# Nanobody variants against a DUF2794 domain-containing protein

The target was a DUF2794 domain-containing protein from Alphaproteobacteria.

Target sequence: MSDVLSFDDHPPARPVLANRPGRDLATIFFDRRELRLILDIYGYMVARGEWRDYAIGQHRDSCTFAVFRRTADGALYRIRKEPALANRQGAYSVVSASGQVLKRGRELAQVLKVFDKKRLRVVD

Starting nanobody, numbered sequentially along the chain: QLQLVESGGGLVQAGGSLRLSCTASGSQILMGWFRQGPGKEREFVAVINVETGRTYYVDSVKGRFTISRDNAKNTLYLQMNSLKSEDTAVYYCAAIADDRTLSTYWGKGTRVTVSS

Backbone model:
Amino acid sequence: MSDVLSFDDHPPARPVLANRPGRDLATIFFDRRELRLILDIYGYMVARGEWRDYAIGQHRDSCTFAVFRRTADGALYRIRKEPALANRQGAYSVVSASGQVLKRGRELAQVLKVFDKKRLRVVD
Amino acid sequence: QLQLVESGGGLVQAGGSLRLSCTASGSQILMGWFRQGPGKEREFVAVINVETGRTYYVDSVKGRFTISRDNAKNTLYLQMNSLKSEDTAVYYCAAIADDRTLSTYWGKGTRVTVSS
């Protein structure tokens, strides 16, 4: 069951939980160091007004940190960890709303730089 | 499980200063301040990444407000300088718990009133 948790303008309340697929089996989750990197970019993007909500997905073979401008519009991006790919193309990816993989790699910090490059290109 | 207790709100004249505190129980990975003015939606004010110390602010408070944390006391601060009537709000401490669910917790809020 994924929680939708946010620092947005809604009243404080725990969101209604959805059932988590595959929770009765070992699930993939982000470790502390991965979350530190993810939440650093999340805090930055929230302060800029680009992201307002997030949700965690934890599954048998992957986990995701999805980010939203408005929950009704669906996720803008998903930051994804797929451990089975760690020794191949890399376990970490950023996925667009359309499902396109925008960047993949072995080091989460490097994959998350997709957000910095996209911001700079928009300014140009 | 995670508890957040704000303090330090009060009545202050425009141009004045006030420091808010938020004492937390448990472990947090991200902490921040939000505020809700009369008849307005809650808005983001400031955030700090507990592990890296990085901070971010809404534009309207940059240069006037400073978020900081005392790790030993597990206490978050918001130093508010050059206060304006527009800063009048209930200020809420918020945190993301350092656990696998990343649950968000909120304090009860502390009222700040800036008089002309």

All structures and binding effects were predicted computationally, and none was measured experimentally.

## Y56V

The binder mutation Y56V caused a large predicted loss of binding. The tyrosine had rested against G43, Y44 and A47 on a target helix, whereas the valine variant could not be placed reliably on the target. Glycine and alanine leave a shallow surface that an aromatic ring can cover, and valine was probably too short to do so.

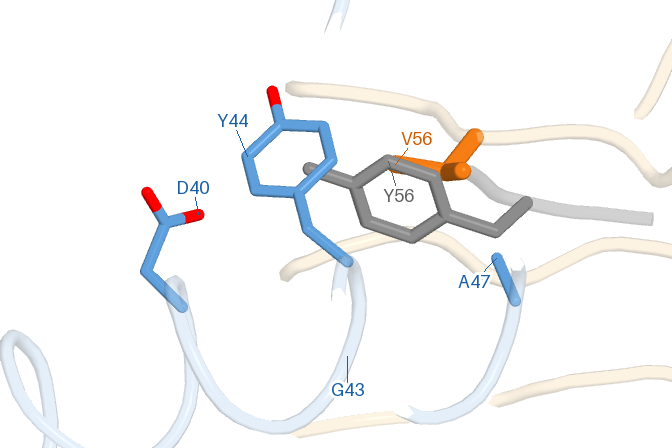
Y56V is shown with the old side chain in gray, the new one in orange, and target D40, G43, Y44 and A47 in blue. Here and below, any dashes link polar atoms that lie close in one sampled model; a bond that most other predictions lack is treated as absent in the text.

## I29E

The I29E variant was a far poorer predicted binder than the starting nanobody. Binder I29 had contacted the helical target residues L35 and L39, and glutamate left no dependable model of the complex. Burying a charge against these leucines was likely costly.

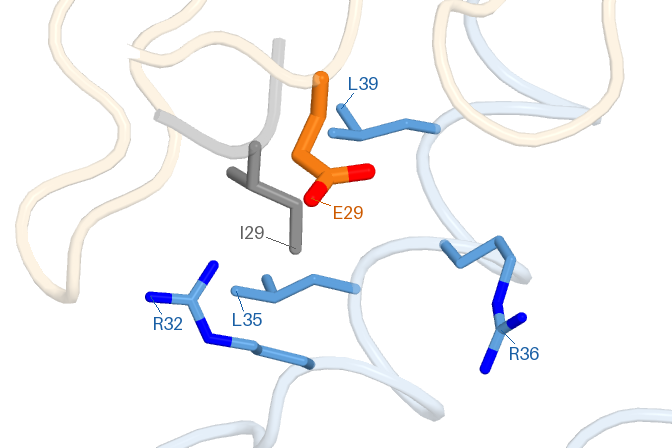
I29E is shown with target R32, L35, R36 and L39.

## I29L

I29L was predicted to boost binding greatly, and this variant became the parent sequence. Leucine met target L35 and L39 as isoleucine had, but the binder settled differently. Since both side chains are hydrophobic and equal in size, the gain probably came from shape, with leucine branching farther from the backbone.

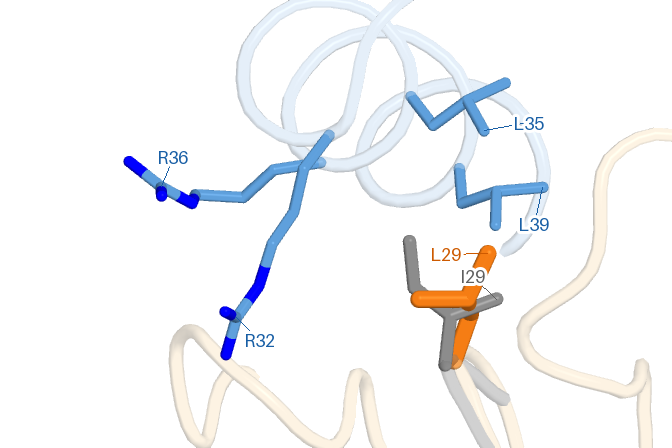
I29L is shown with target R32, L35, R36 and L39.

## S103A

S103A left predicted binding about the same and was not retained. The binder shifted, but serine and alanine each only grazed target Y54, suggesting that the serine hydroxyl contributed little.

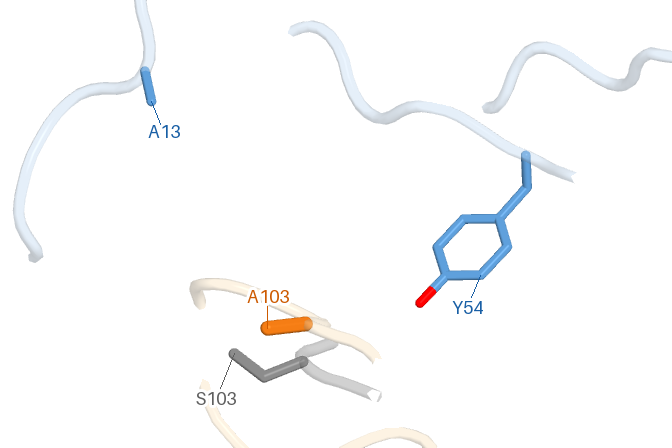
S103A is shown with target A13 and Y54.

## V47I

V47I produced a predicted loss relative to the parent sequence. Both side chains lay against target G43, but with isoleucine the binder moved and its R54 no longer packed against target D40. The extra methyl group may have crowded a close approach to the helix.

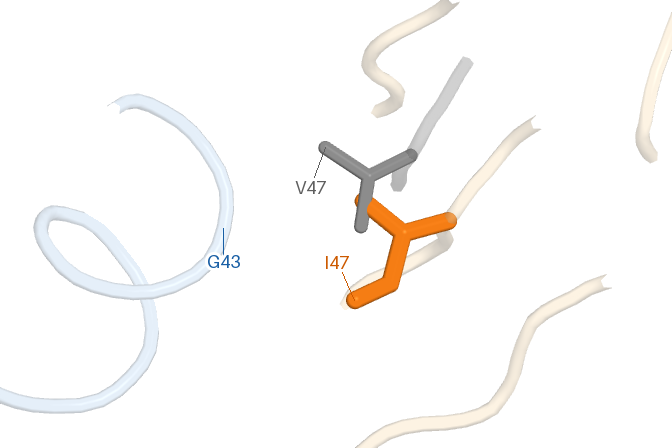
V47I is shown with target G43.

## A95N/S103F

Together, A95N/S103F were predicted to diminish binding sharply. Binder position 95 had no consistent target contact before or after, and F103, like serine, only brushed target Y54. The complex rearranged: binder D99 gained a salt bridge to target R32, while binder L102 lost its contact with target L35 and its backbone hydrogen bond to Y54. Dislodging L102 could account for the loss, but neither mutation could be singled out.

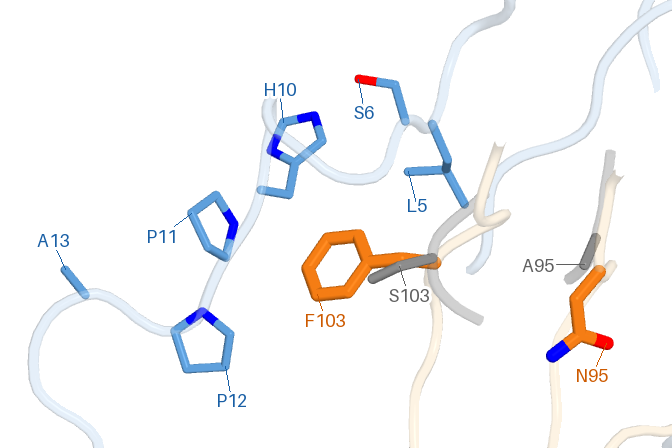
A95N/S103F is shown with target L5, S6, H10, P11, P12 and A13.

## L102R

The L102R variant was a poorer predicted binder. Leucine had nestled among target L35, I56 and F65, where a helix met the strands. In the shifted complex, arginine still reached L35 and I56 and kept the backbone hydrogen bond to target Y54, but lost F65. Its aliphatic stem apparently replaced leucine only in part, and its charged tip was likely ill suited to this nonpolar site.

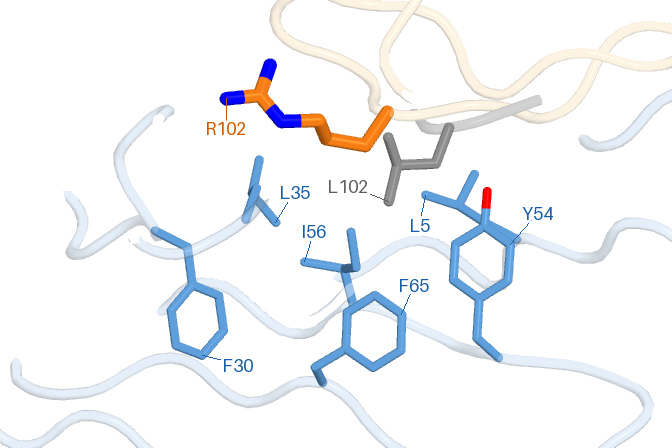
L102R is shown with target L5, F30, L35, Y54, I56 and F65.

## R54K

R54K made essentially no difference to predicted binding, so the parent sequence stayed as it was. Lysine preserved both the packing and the salt bridge with target D40, suggesting that either positively charged side chain could serve.

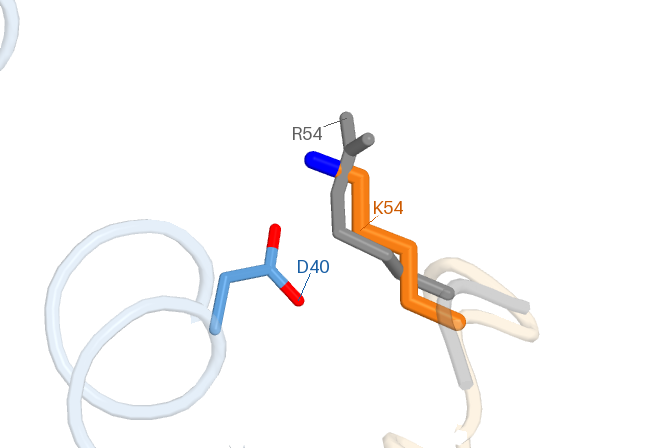
R54K is shown with target D40.

## I96M

I96M gave a predicted gain and joined I29L in the parent sequence. Binder I96 had touched target L39 and Y54 in the starting design, but only Y54 once I29L was present. Methionine reached both as the binder adjusted its position. Its longer, more flexible side chain probably spanned the helix and strand residues more easily.

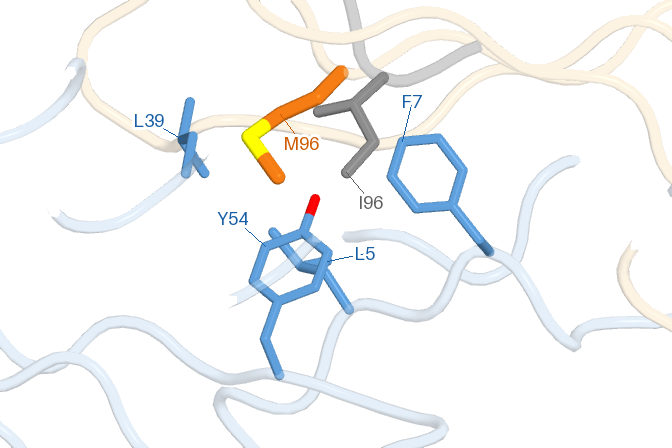
I96M is shown with target L5, F7, L39 and Y54.

## T52S/R54K

The T52S/R54K variant was a better predicted binder, and both mutations were carried forward. Serine kept threonine's contact with target R36 and its hydrogen bond to target D40, although it no longer packed against D40. Binder K54 maintained the D40 salt bridge, and after a shift binder Y56 gained a hydrogen bond to the D40 backbone. Because R54K alone had been neutral in the earlier parent sequence, removing the threonine methyl group was the likelier cause, though a joint effect remained possible.

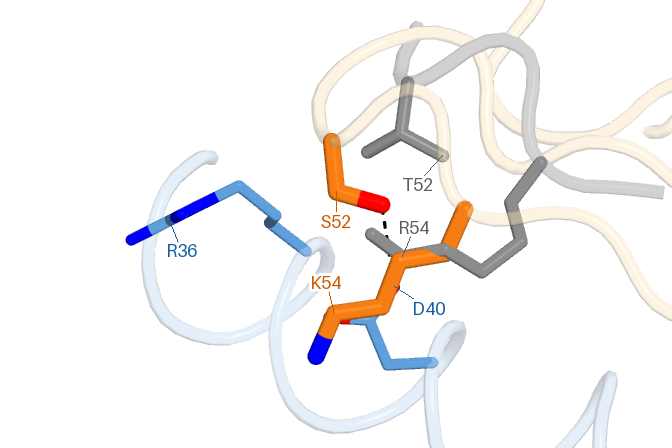
T52S/R54K is shown with target R36 and D40.

## S103Q

With S103Q, predicted binding was roughly unchanged, and the mutation was not kept. Glutamine made only glancing contact with target R14 and Y54, where serine had grazed Y54 alone. The binder moved and its Y56 lost the hydrogen bond to the target D40 backbone, at no evident cost.

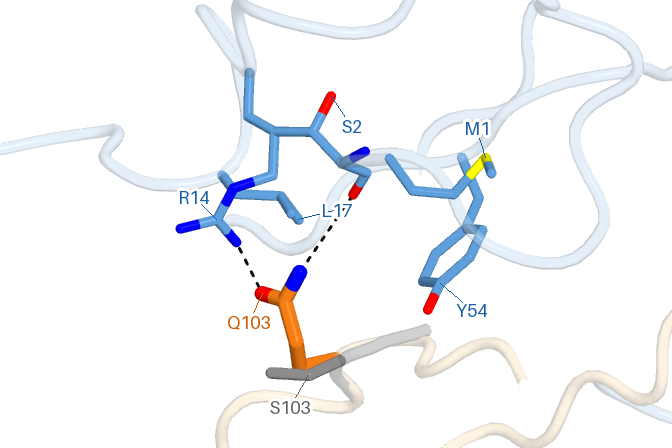
S103Q is shown with target M1, S2, R14, L17 and Y54.

## D98G

D98G was predicted to be about neutral and was not adopted. Binder D98 had formed a salt bridge with target R32 in the starting design, but had no lasting target contact in the parent sequence, and glycine made none either. The binder shifted, and the hydrogen bond from its Y56 to target D40 again proved dispensable.

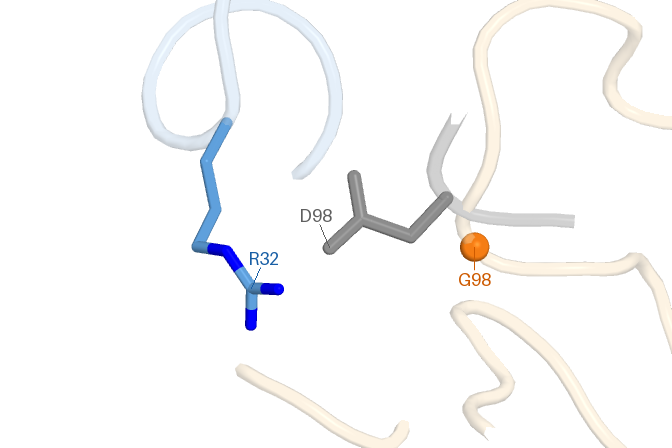
D98G is shown with target R32.

## D99I/S103G

D99I/S103G led to a large predicted loss. Unlike aspartate, isoleucine engaged target D31 and L35, while position 103 stayed in marginal contact with target Y54. As the binder moved, its L102 lost target L35, and hydrogen bonds from its R100 to target Q58 and its Y56 to target D40 disappeared. I99 may have displaced L102, or glycine may have loosened the loop, but the effects were not separated.

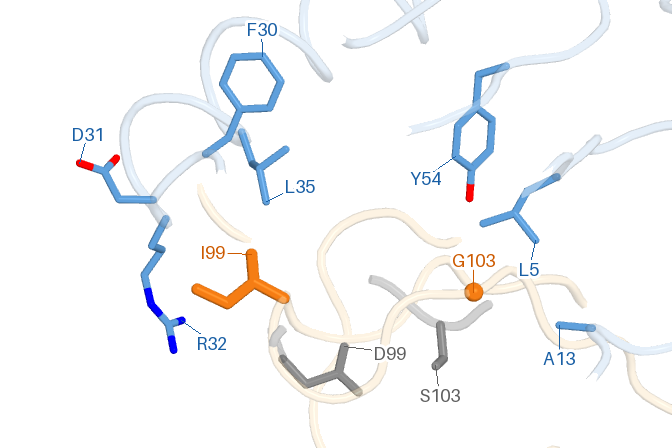
D99I/S103G is shown with target residues including D31, R32, L35 and Y54.

## Y56I

Y56I was predicted to diminish binding severely. Isoleucine still contacted target G43, Y44 and A47 but could not hydrogen-bond to the D40 backbone. That bond alone was an unlikely explanation, since the S103Q and D98G variants had lost it without penalty. Taken with Y56V, the result suggested that a branched aliphatic side chain could not cover this helix face as the flat ring did.

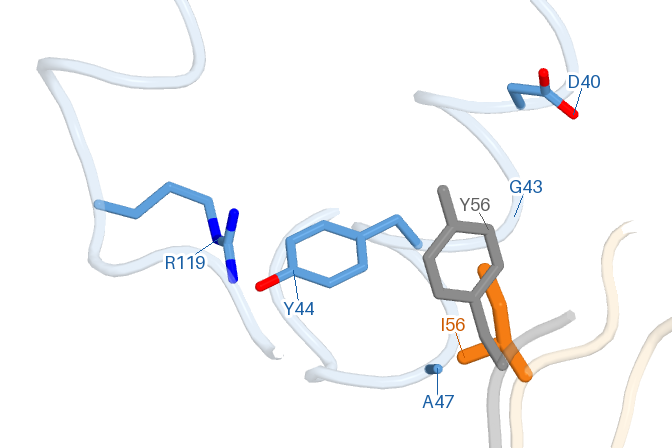
Y56I is shown with target D40, G43, Y44, A47 and R119.

## Y56R/R100Y

The Y56R/R100Y variant was a far poorer predicted binder than the parent sequence. In the altered complex, binder R56 retained target Y44 and A47 but lost G43 and the hydrogen bond to D40. Binder R100 had hydrogen-bonded to target T27 and, through its backbone, to Q58, whereas tyrosine only skimmed Q58. The other results at binder position 56 made Y56R a plausible cause, but either mutation could have contributed.

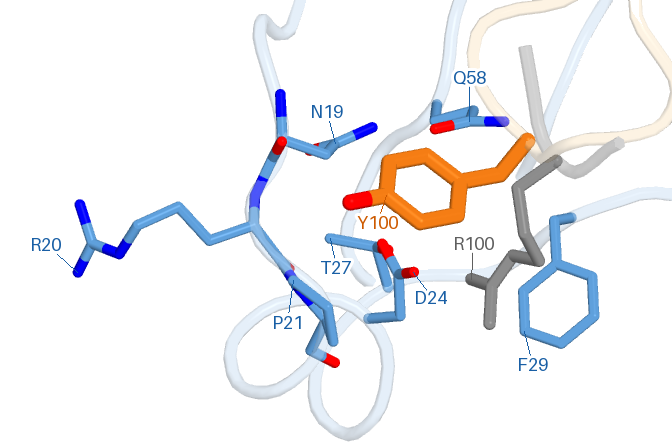
R100Y is shown with target residues including T27, F29 and Q58.

## S52R

S52R resulted in a large predicted loss. Arginine stayed against target R36, now bringing like charges together, and gave up serine's hydrogen bond to target D40. Binder N49 also lost its hydrogen bond to the R36 backbone. Repulsion and added bulk probably disrupted this polar network.

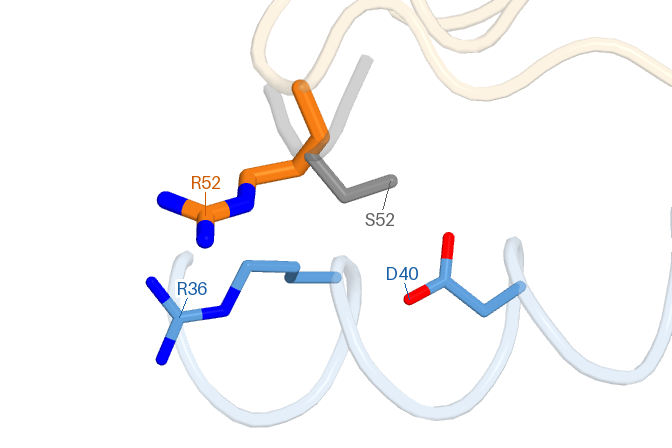
S52R is shown with target R36 and D40.

## Final design: I29L/T52S/R54K/I96M

The best design carried I29L/T52S/R54K/I96M. It was a far better predicted binder than the starting nanobody, and its interface was modelled with confidence.

Final sequence: QLQLVESGGGLVQAGGSLRLSCTASGSQLLMGWFRQGPGKEREFVAVINVESGKTYYVDSVKGRFTISRDNAKNTLYLQMNSLKSEDTAVYYCAAMADDRTLSTYWGKGTRVTVSS

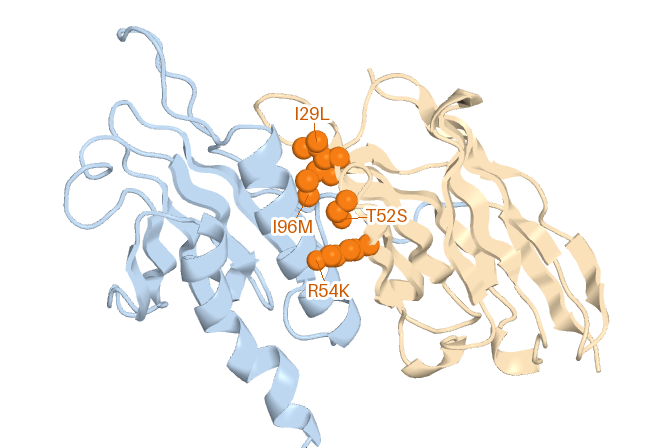
The final complex is shown with the target in pale blue, the binder in pale orange, and side chains that differ from the start as orange spheres.

## What the predictions favored

The predictions favored well-fitted hydrophobic side chains over the target surface formed by L35, L39, Y54, I56 and F65. On the binder, leucine was preferred to isoleucine at position 29, methionine to isoleucine at 96, and leucine to arginine at 102. Backbone hydrogen bonds from binder R100 and L102 tied their loop to target strand residues Q58 and Y54. Around target G43, Y44 and A47, the preferred binder residues were an aromatic tyrosine at 56 and a compact valine at 47.

Near target R36 and D40, the models favored a small hydrogen-bonding residue at binder position 52 and accepted either lysine or arginine at 54. Binder L30, F44, N49, E51 and T104 also contacted the target but were never varied. Position 98 tolerated glycine, and 103 tolerated alanine or glutamine, without benefit.

The predictions argued against placing charge on the hydrophobic surface, setting a positive residue against target R36, enlarging binder V47 or replacing binder Y56. They also disfavored loop changes that pulled binder L102 away from target L35, even when new contacts formed elsewhere.